Reading a series of edits to a designed minibinder

The target is a DUF985 domain-containing protein from Actinomycetes, and the sequence shown may be one domain of it.

Target sequence: MTNPTAASGAANAADAADAADDTRPATAQLLNLEAHPEGGWFRRTWAGTSPVETPNGARPSATCIHYLLVPGEHSDWHVVANDEIWMWHGPGTLELSLGGSGDLPDAENVQRFVLGPDLANGHVAQVVVPAGVWQAGRLTADSEVLVSCFVSPGFDFADWRLVN

Starting binder sequence: SEEERLARQLLRALKKAAKELEEAAKDDDDLREEWENGKLKLWLLTIKSGENYEFTFVYKTKDGRFIRINKTFRRGDDDDDDR

Folding the sequences together gives this model.
Amino acid sequence: MTNPTAASGAANAADAADAADDTRPATAQLLNLEAHPEGGWFRRTWAGTSPVETPNGARPSATCIHYLLVPGEHSDWHVVANDEIWMWHGPGTLELSLGGSGDLPDAENVQRFVLGPDLANGHVAQVVVPAGVWQAGRLTADSEVLVSCFVSPGFDFADWRLVN
Amino acid sequence: SEEERLARQLLRALKKAAKELEEAAKDDDDLREEWENGKLKLWLLTIKSGENYEFTFVYKTKDGRFIRINKTFRRGDDDDDDR
């Protein structure tokens, strides 16, 4: 019973085996993202250090995440009690749907934005989702999209609801 | 981070809630049909109560029944993997 090679080869074999077990999309592996309950992949990249009081308790002043959708995924309808900004990084395009402020997303009153590079034809680089407004995201083509999602006051799951 | 740990706990709670629903569906033909066809609507409510989070999963069937499954996790629960 022999390790695949010398000591350095054993480390390489272990790394290769670990890589073979990682089933995350390539970009999620590169950025070390985890699955998000609403769909897609995320990691908190920053939180403001000056806490603010909210009706639901203290929060960071703001928070930011990487958020990734790859083909076959979408961001389910969800709502956050604080303002959120989606900031587009590409390479694909993403449609963000806003479904009003009711108890459920309002299929009769959906406002849509396309995050993407074609500013001349109505794409936008950022979308502000006001506090309490239902939101959902989908890819408009067979290409992944990375965004930053900024929430102020900072995100906490106690401020978040999901409808599937 | 705390957010990422909570997301992992929530994903595990989602899987556990789905398993409980699947078990309930074994004895309920109407529920099983809706479950297998992806017709059940899920409402997920996260409630923070001091050091605990309570996740309430609500499934509404086409015939108007509500199925509620609650999962509670301690805030900052030490499920970290240390790598």
């Amino acid at each position: 019973m022999t390790n695949p090679t010398a000591a350095s080869g054993a480390a390489n074999a272990a790394d290769a085996a670990d890589a073979a077990d990682d089933t995350r999309p390539a970009t999620a592996q590169l950025l070390n993202l985890e699955a998000h309950p609403e769909g897609g992949w995320f990691r908190r990249t920053w939180a403001g250090t000056s806490p603010v009081e909210t009706p639901n308790g203290a929060r960071p002043s703001a928070t930011c995440i990487h958020y990734l959708l790859v083909p076959g995924e979408h961001s389910d309808w969800h709502v956050v009690a604080n303002d959120e900004i989606w900031m587009w990084h590409g390479p694909g395009t993403l449609e963000l749907s806003l479904g009003g402020s009711g108890d459920l997303p309002d299929a009769e009153n959906v406002q849509r934005f396309v995050l993407g590079p074609d500013l001349a034809n109505g794409h936008v680089a950022q979308v502000v989702v006001p506090a309490g407004v239902w939101q959902a995201g989908r890819l408009t083509a067979d290409s992944e999209v990375l965004v930053s999602c900024f929430v102020s006051p900072g995100f906490d799951f106690a401020d978040w609801r999901l409808v599937n | 981070s705390e957010e990422e740990r909570l997301a992992r706990q929530l994903l595990r709670a989602l899987k556990k809630a789905a398993k409980e629903l699947e078990e309930a569906a074994k004895d309920d033909d109407d529920l099983r049909e809706e479950w297998e066809n992806g017709k059940l609507k899920l409402w997920l409510l996260t409630i923070k109560s001091g050091e605990n989070y309570e996740f309430t999963f609500v499934y509404k069937t086409k015939d108007g029944r509500f199925i509620r499954i609650n999962k509670t996790f301690r805030r900052g629960d030490d499920d970290d993997d240390d790598r």

The structures and outcomes here are computed, not measured: each effect on binding is a judgment drawn from how a structure prediction model scored the interface.

The first mutant took the starting design as its parent and carried three edits: lysine in place of Glu4, leucine in place of Ala7 and serine in place of Leu45. The combination was computed to be strongly unfavorable, so the parent stayed. Glu4, on the binder's first helix, had lain against the target's Phe42 and Arg43, and its side chain had hydrogen-bonded to the backbone of Arg44. Ala7 had sat against Pro37, Phe42 and Phe157, while Leu45, on the first strand, only grazed Arg161. The mutant had no reliable predicted placement, so its new contacts cannot be read. One likely contributor is charge, since lysine brings a positive group towards two target arginines.

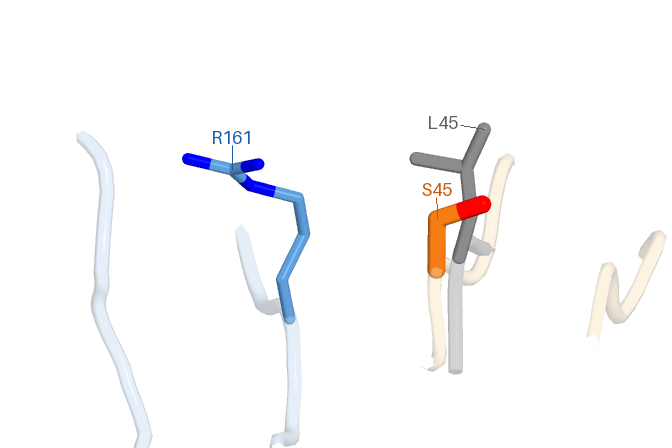
Serine in place of Leu45, laid onto the parent's pose, with the old side chain gray, the new one orange and the target's Arg161 blue. Each close-up shows one of several predicted models, with close polar atoms joined by dashes; the text goes by what most predictions agree on, which may be fewer bonds.

The next mutant had glycine in place of Ser1, isoleucine in place of Glu4 and glutamate in place of Arg75. It was strongly disfavored by the calculation, and the parent was kept. Ser1 had only a marginal contact with the target's Arg44, and Arg75, in a loop, had no steady one. Glu4 had the most to lose: isoleucine has no charge and cannot form a side-chain hydrogen bond, which may be part of the reason. The edits were not separated, and the model gave no dependable pose.

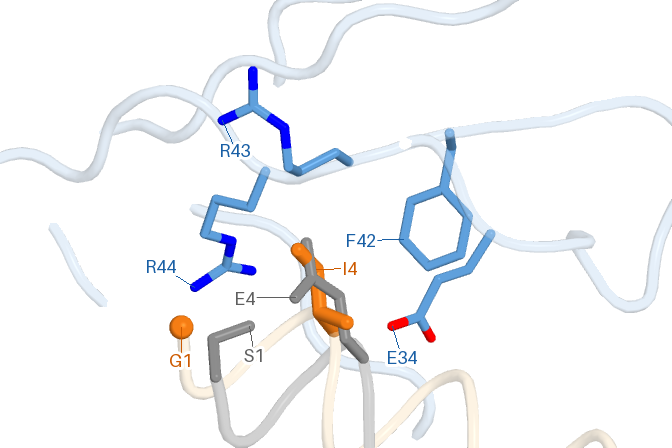
Isoleucine in place of Glu4 and glycine in place of Ser1, laid onto the parent's pose near the target's Glu34, Phe42, Arg43 and Arg44.

Then came asparagine in place of Leu6 and isoleucine in place of Leu44. The calculation favored this pair, and the mutant became the new parent. On the first helix, residue 6 touched the target's Phe157 both before and after the edit. On the first strand, Leu44 had only skimmed Arg161 and Leu162, whereas Ile44 lay against Trp160 and Leu162 and its backbone hydrogen-bonded with that of Leu162. The fuller contact at position 44 probably helped, although the pair was never split. Thr46 also gained a side-chain hydrogen bond to the backbone of Phe157.

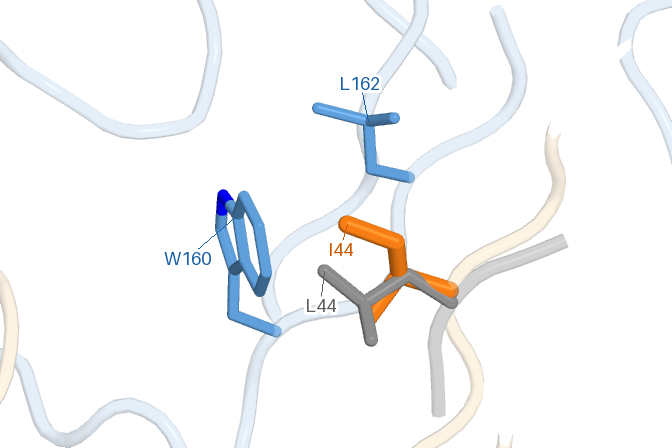
Isoleucine in place of Leu44, beside the target's Trp160 and Leu162.

From this parent, the next mutant carried glutamine in place of Arg8 and glutamate in place of Trp43. The pair was expected to hurt binding badly, and the parent was retained. Arg8, on the first helix, had formed a salt bridge with the target's Glu34, and neutral glutamine cannot do so. Trp43, on the first strand, had rested against Val163, a greasy neighbor that offers little to a charged glutamate. Either loss could have mattered, but with no trustworthy pose the two cannot be weighed.

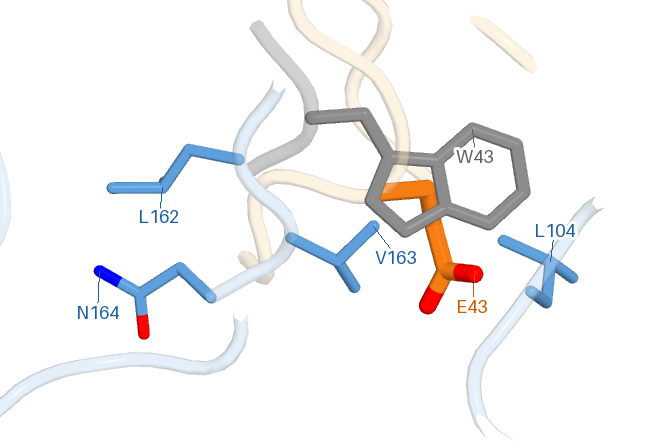
Glutamate in place of Trp43, laid onto the parent's pose near the target's Leu104, Leu162, Val163 and Asn164.

Three edits along the first strand followed: glutamine in place of Lys41, tyrosine in place of Leu42 and tyrosine in place of Leu45. The calculation disfavored them, by a plain rather than a large margin, and the parent stayed. Contacts were in fact gained. Tyr42 kept the backbone hydrogen bond with the target's Asn164 and added packing and a second hydrogen bond there, while Tyr45 lay more fully against Arg161. Ile44, however, lost its contact with Trp160. That loss may have counted, but the contacts do not really explain the result.

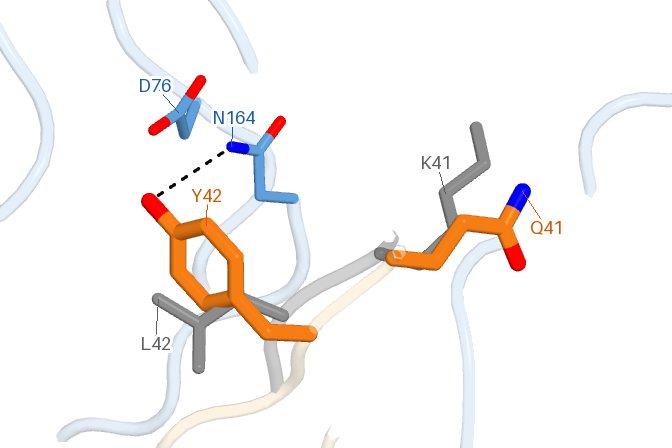
Tyrosine in place of Leu42 and glutamine in place of Lys41, with the target's Asp76 and Asn164.

Another mutant had glutamate in place of Arg8, proline in place of Leu10 and leucine in place of Ile44. It was computed to be strongly unfavorable, leaving the parent unchanged. Glutamate at position 8 would face the target's Glu34 with a like charge where there had been a salt bridge. Leu10 had sat against Pro37, Phe157 and Trp160 from within the helix, and proline tends to disrupt helices. Ile44 had held Trp160 and Leu162. The mutant had no confident pose, so the blame cannot be divided.

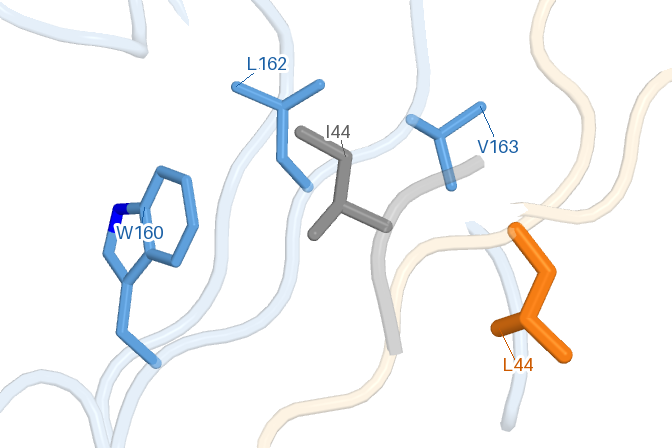
Leucine in place of Ile44, laid onto the parent's pose near the target's Trp160, Leu162 and Val163.

The next set was glutamine in place of Glu4, lysine in place of Arg5 and isoleucine in place of Leu10. It was expected to hurt binding, plainly but not drastically, and the parent held its place. Gln4 still touched the target's Glu34, Phe42 and Arg43 but lost the hydrogen bond to the backbone of Arg44. Residue 5 had no steady contact either way, and Ile10 touched the same three residues as Leu10. The whole pose shifted, and Ile44 lost both Trp160 and its backbone bond with Leu162. The missing charge at position 4 may have contributed.

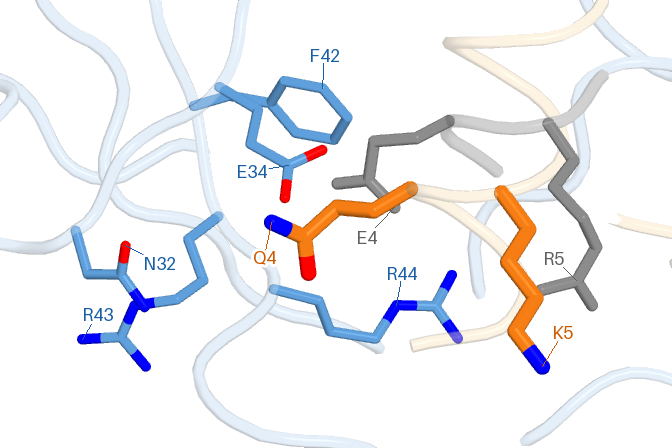
Glutamine in place of Glu4 and lysine in place of Arg5, near the target's Asn32, Glu34, Phe42, Arg43 and Arg44.

Isoleucine in place of Leu10 came back, this time with leucine in place of Ile44. This pair was strongly disfavored by the calculation, and the parent remained. Ile10 kept Pro37 and Phe157 but lost Trp160. Leu44 only brushed Leu162 and Val163, without the packing on Trp160 or the backbone bond that Ile44 had made. The pose moved, and Trp43 and Thr46 lost contacts too. Leucine and isoleucine are equally greasy, so side-chain shape seems the likelier issue.

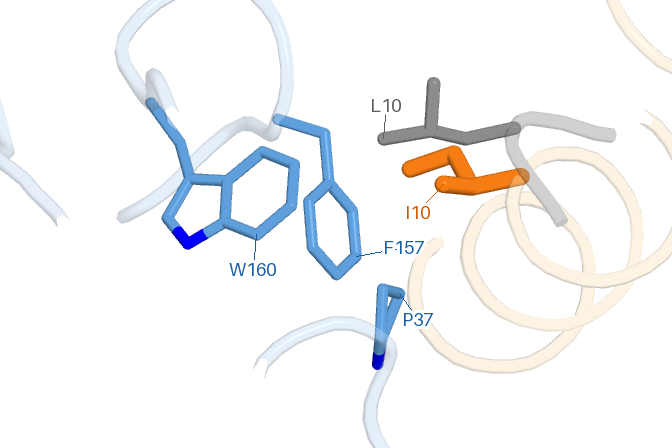
Isoleucine in place of Leu10, near the target's Pro37, Phe157 and Trp160.

Proline in place of Glu3, glutamate in place of Trp43 and serine in place of Lys48 were then tried together. The mutant was computed to be far less favorable than the parent, which was kept. Glu3, near the start of the first helix, had formed a salt bridge with the target's Arg44 and packed against Phe42 and Phe155. Trp43 had covered Val163, and Lys48 had lain against Asn56 and Ala158. Proline carries no charge to pair with Arg44, a probable part of the cost, though no pose was predicted with confidence.

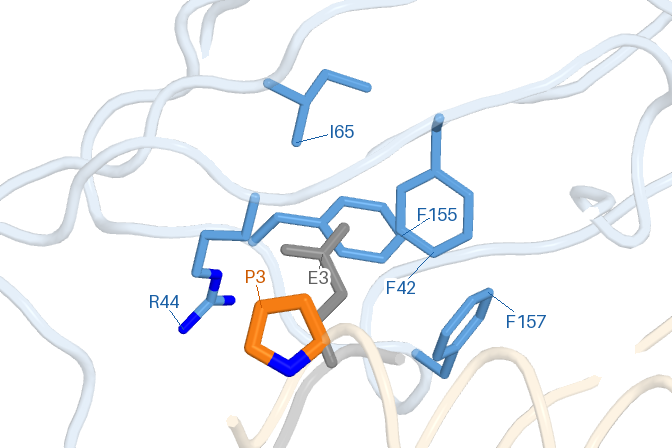
Proline in place of Glu3, laid onto the parent's pose near the target's Phe42, Arg44, Ile65, Phe155 and Phe157.

The following mutant combined valine in place of Ala7, phenylalanine in place of Thr46 and alanine in place of Tyr53. It was expected to hurt severely, and the parent stood. Ala7 had fitted against Pro37, Phe42 and Phe157. Thr46's side chain had hydrogen-bonded to the backbone of Phe157 and Trp160. Tyr53, on the second strand, had hydrogen-bonded to Asp156, which alanine's side chain cannot do. Two enlargements and one loss came at once, and the model found no clear placement.

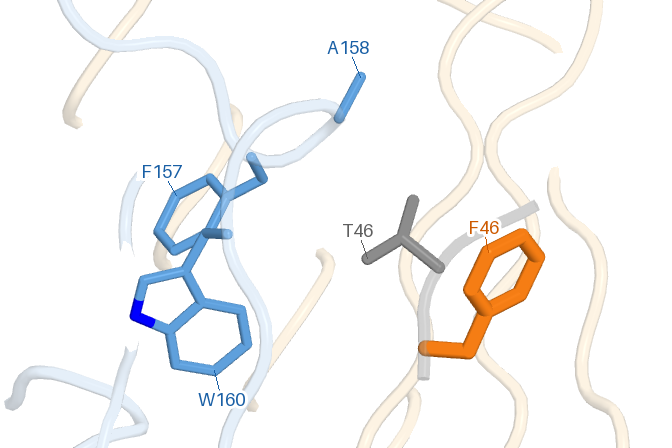
Phenylalanine in place of Thr46, laid onto the parent's pose near the target's Phe157, Ala158 and Trp160.

Next came tryptophan in place of Ser1, isoleucine in place of Asn6 and isoleucine in place of Lys48. The calculation disfavored the set strongly, so nothing was carried forward. Ser1 had touched the target's Arg44, Asn6 had touched Phe157, and Lys48 had rested on Asn56 and Ala158. All three edits put larger or greasier groups where smaller or more polar ones had been, which may not have suited the site. No reliable pose shows which one mattered.

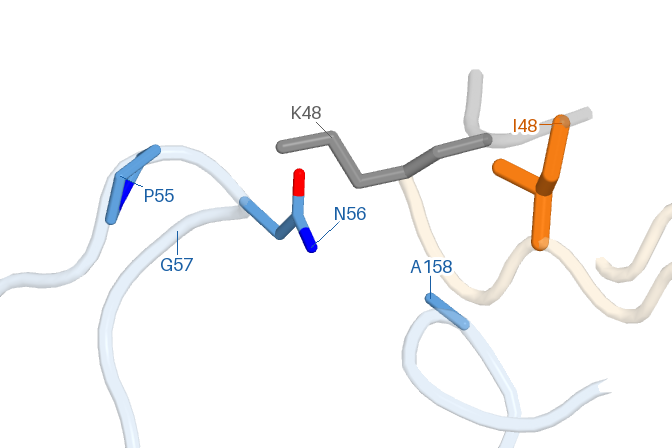
Isoleucine in place of Lys48, laid onto the parent's pose near the target's Pro55, Asn56, Gly57 and Ala158.

Alanine in place of Asn6, threonine in place of Ile47 and glutamate in place of Asn70 made up the next mutant. It was computed to be favorable and became the new parent. Ala6 still touched the target's Phe157, while residues 47 and 70 had no steady contact before or after. The pose shifted, and Lys48 gained a salt bridge with Asp156, though it also came near the like-charged Arg59. Thr46 exchanged its hydrogen bond to the backbone of Phe157 for packing on that residue. The new salt bridge is a plausible source of the gain, but no single edit can be credited.

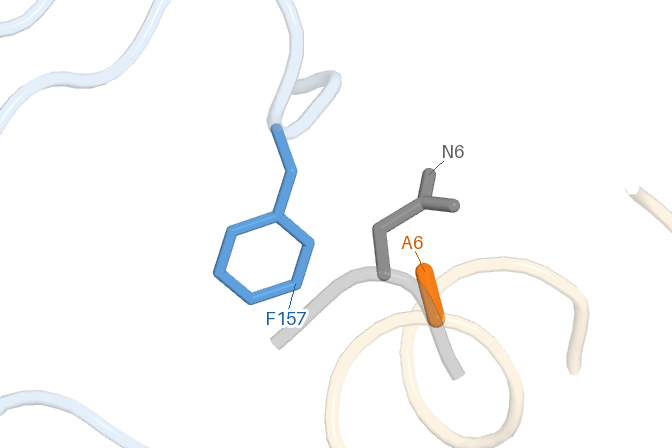
Alanine in place of Asn6, beside the target's Phe157.

From the new parent, methionine replaced Ile44, tyrosine replaced Leu45 and isoleucine replaced Arg83. The mutant was expected to be much worse, and the parent was retained. Ile44 had packed on Trp160 and Leu162, Leu45 on Arg161, and Arg83, in the tail, on nothing steady. Methionine is longer and more flexible than isoleucine, which may fit less well between those two target residues. The pose was not dependable enough to check.

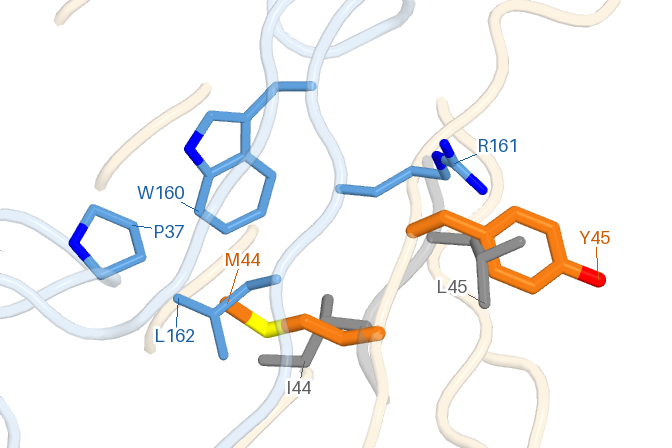
Methionine in place of Ile44 and tyrosine in place of Leu45, laid onto the parent's pose near the target's Pro37, Trp160, Arg161 and Leu162.

Another mutant had phenylalanine in place of Trp43, leucine in place of Ile44 and methionine in place of Phe73. It was strongly disfavored by the calculation, and the parent stayed. Trp43 had packed on the target's Leu104 and Val163, and Ile44 on Trp160 and Leu162, while Phe73, on the third strand, had no steady target contact. Leucine at position 44 is a reasonable suspect, given its weak contacts in the earlier pairing with Ile10. The model offered no firm pose to confirm it.

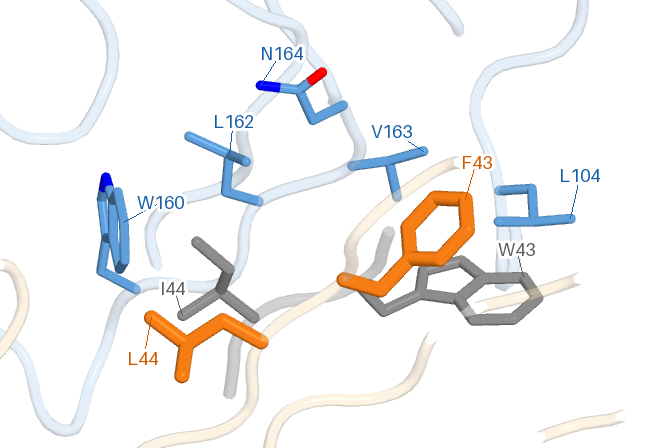
Phenylalanine in place of Trp43 and leucine in place of Ile44, laid onto the parent's pose near the target's Leu104, Trp160, Leu162, Val163 and Asn164.

Phenylalanine in place of Trp43 appeared again, now with glutamate in place of Leu45 and valine in place of Thr46. This mutant was favored by the calculation and became the parent. Phe43 kept Leu104 and Val163, and Glu45 still lay against Arg161. Val46 held Phe157 and Ala158 and added Trp160. Glutamate's charge is opposite to that of Arg161, and valine is greasier than threonine, so both edits plausibly suit their neighbors, but their shares are unknown.

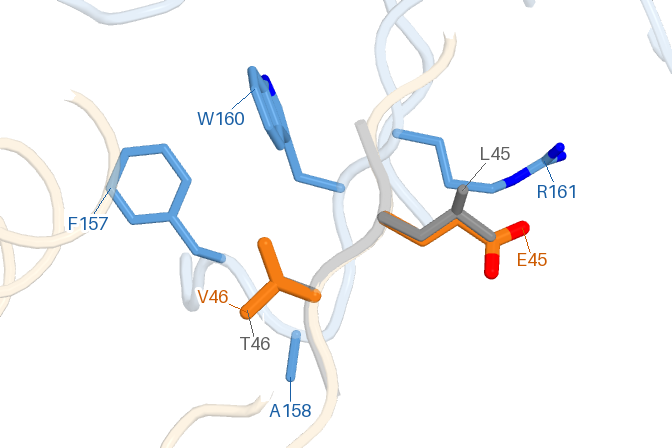
Valine in place of Thr46 and glutamate in place of Leu45, near the target's Phe157, Ala158, Trp160 and Arg161.

Leucine in place of Glu3, arginine in place of Glu4 and glutamine in place of Glu45 were tried next. The mutant was computed to be strongly unfavorable, and the parent was kept. Glu3 had formed its salt bridge with Arg44, Glu4 had hydrogen-bonded to the backbone of Arg44, and Glu45 had lain against Arg161. All three edits removed negative charge from beside target arginines, a likely reason for the drop, although no confident pose emerged.

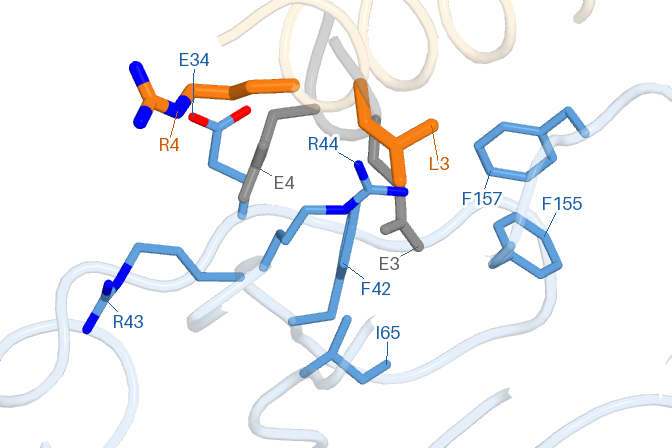
Leucine in place of Glu3 and arginine in place of Glu4, laid onto the parent's pose near the target's Glu34, Phe42, Arg43, Arg44, Ile65, Phe155 and Phe157.

The overall best was therefore the mutant with Phe43, Glu45 and Val46, which also carried Ala6, Ile44, Thr47 and Glu70 from earlier rounds. It was computed to be far more favorable than the starting design.

Final binder sequence: SEEERAARQLLRALKKAAKELEEAAKDDDDLREEWENGKLKLFIEVTKSGENYEFTFVYKTKDGRFIRIEKTFRRGDDDDDDR

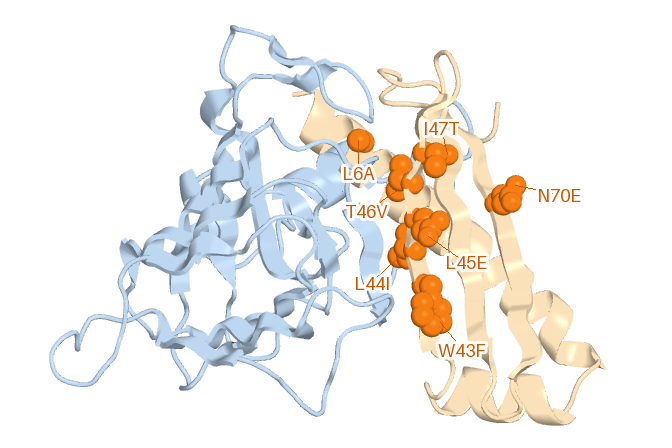
The whole final complex, with the target pale blue, the binder pale orange and the side chains that differ from the start shown as orange spheres.

What the predictions favor for this target is a helix and a strand that divide the work. On the helix, acidic residues at positions 3 and 4 suit the target's Arg43 and Arg44, and every mutant that replaced either one fared worse. Arg8 suits Glu34, and neither glutamine nor glutamate served in its place. Alanine at position 7 and leucine at position 10 belong against Pro37 and Phe157; larger residues at 7, and isoleucine or proline at 10, appeared only in disfavored mutants. Position 6 accepted asparagine and then alanine, which suggests that a small side chain is enough beside Phe157.

On the strand, isoleucine at position 44 has the most consistent support: it arrived in a favored pair, and every mutant that swapped it for leucine or methionine was strongly disfavored. Position 43 wants an aromatic residue against Leu104 and Val163, not glutamate. Phenylalanine there appeared in one favored and one disfavored mutant, so it is workable rather than proven superior. Glutamate at 45, facing Arg161, and valine at 46, against Phe157, Ala158 and Trp160, arrived together and share their credit. Lys48 and Tyr53 both reach Asp156 and are best left in place.

The things to avoid are lost or reversed charge beside the arginines and Glu34, a charged residue at 43, and proline within the helix. Since most edits were tested in groups, these remain leanings rather than rules, and extra contacts alone did not guarantee a better prediction.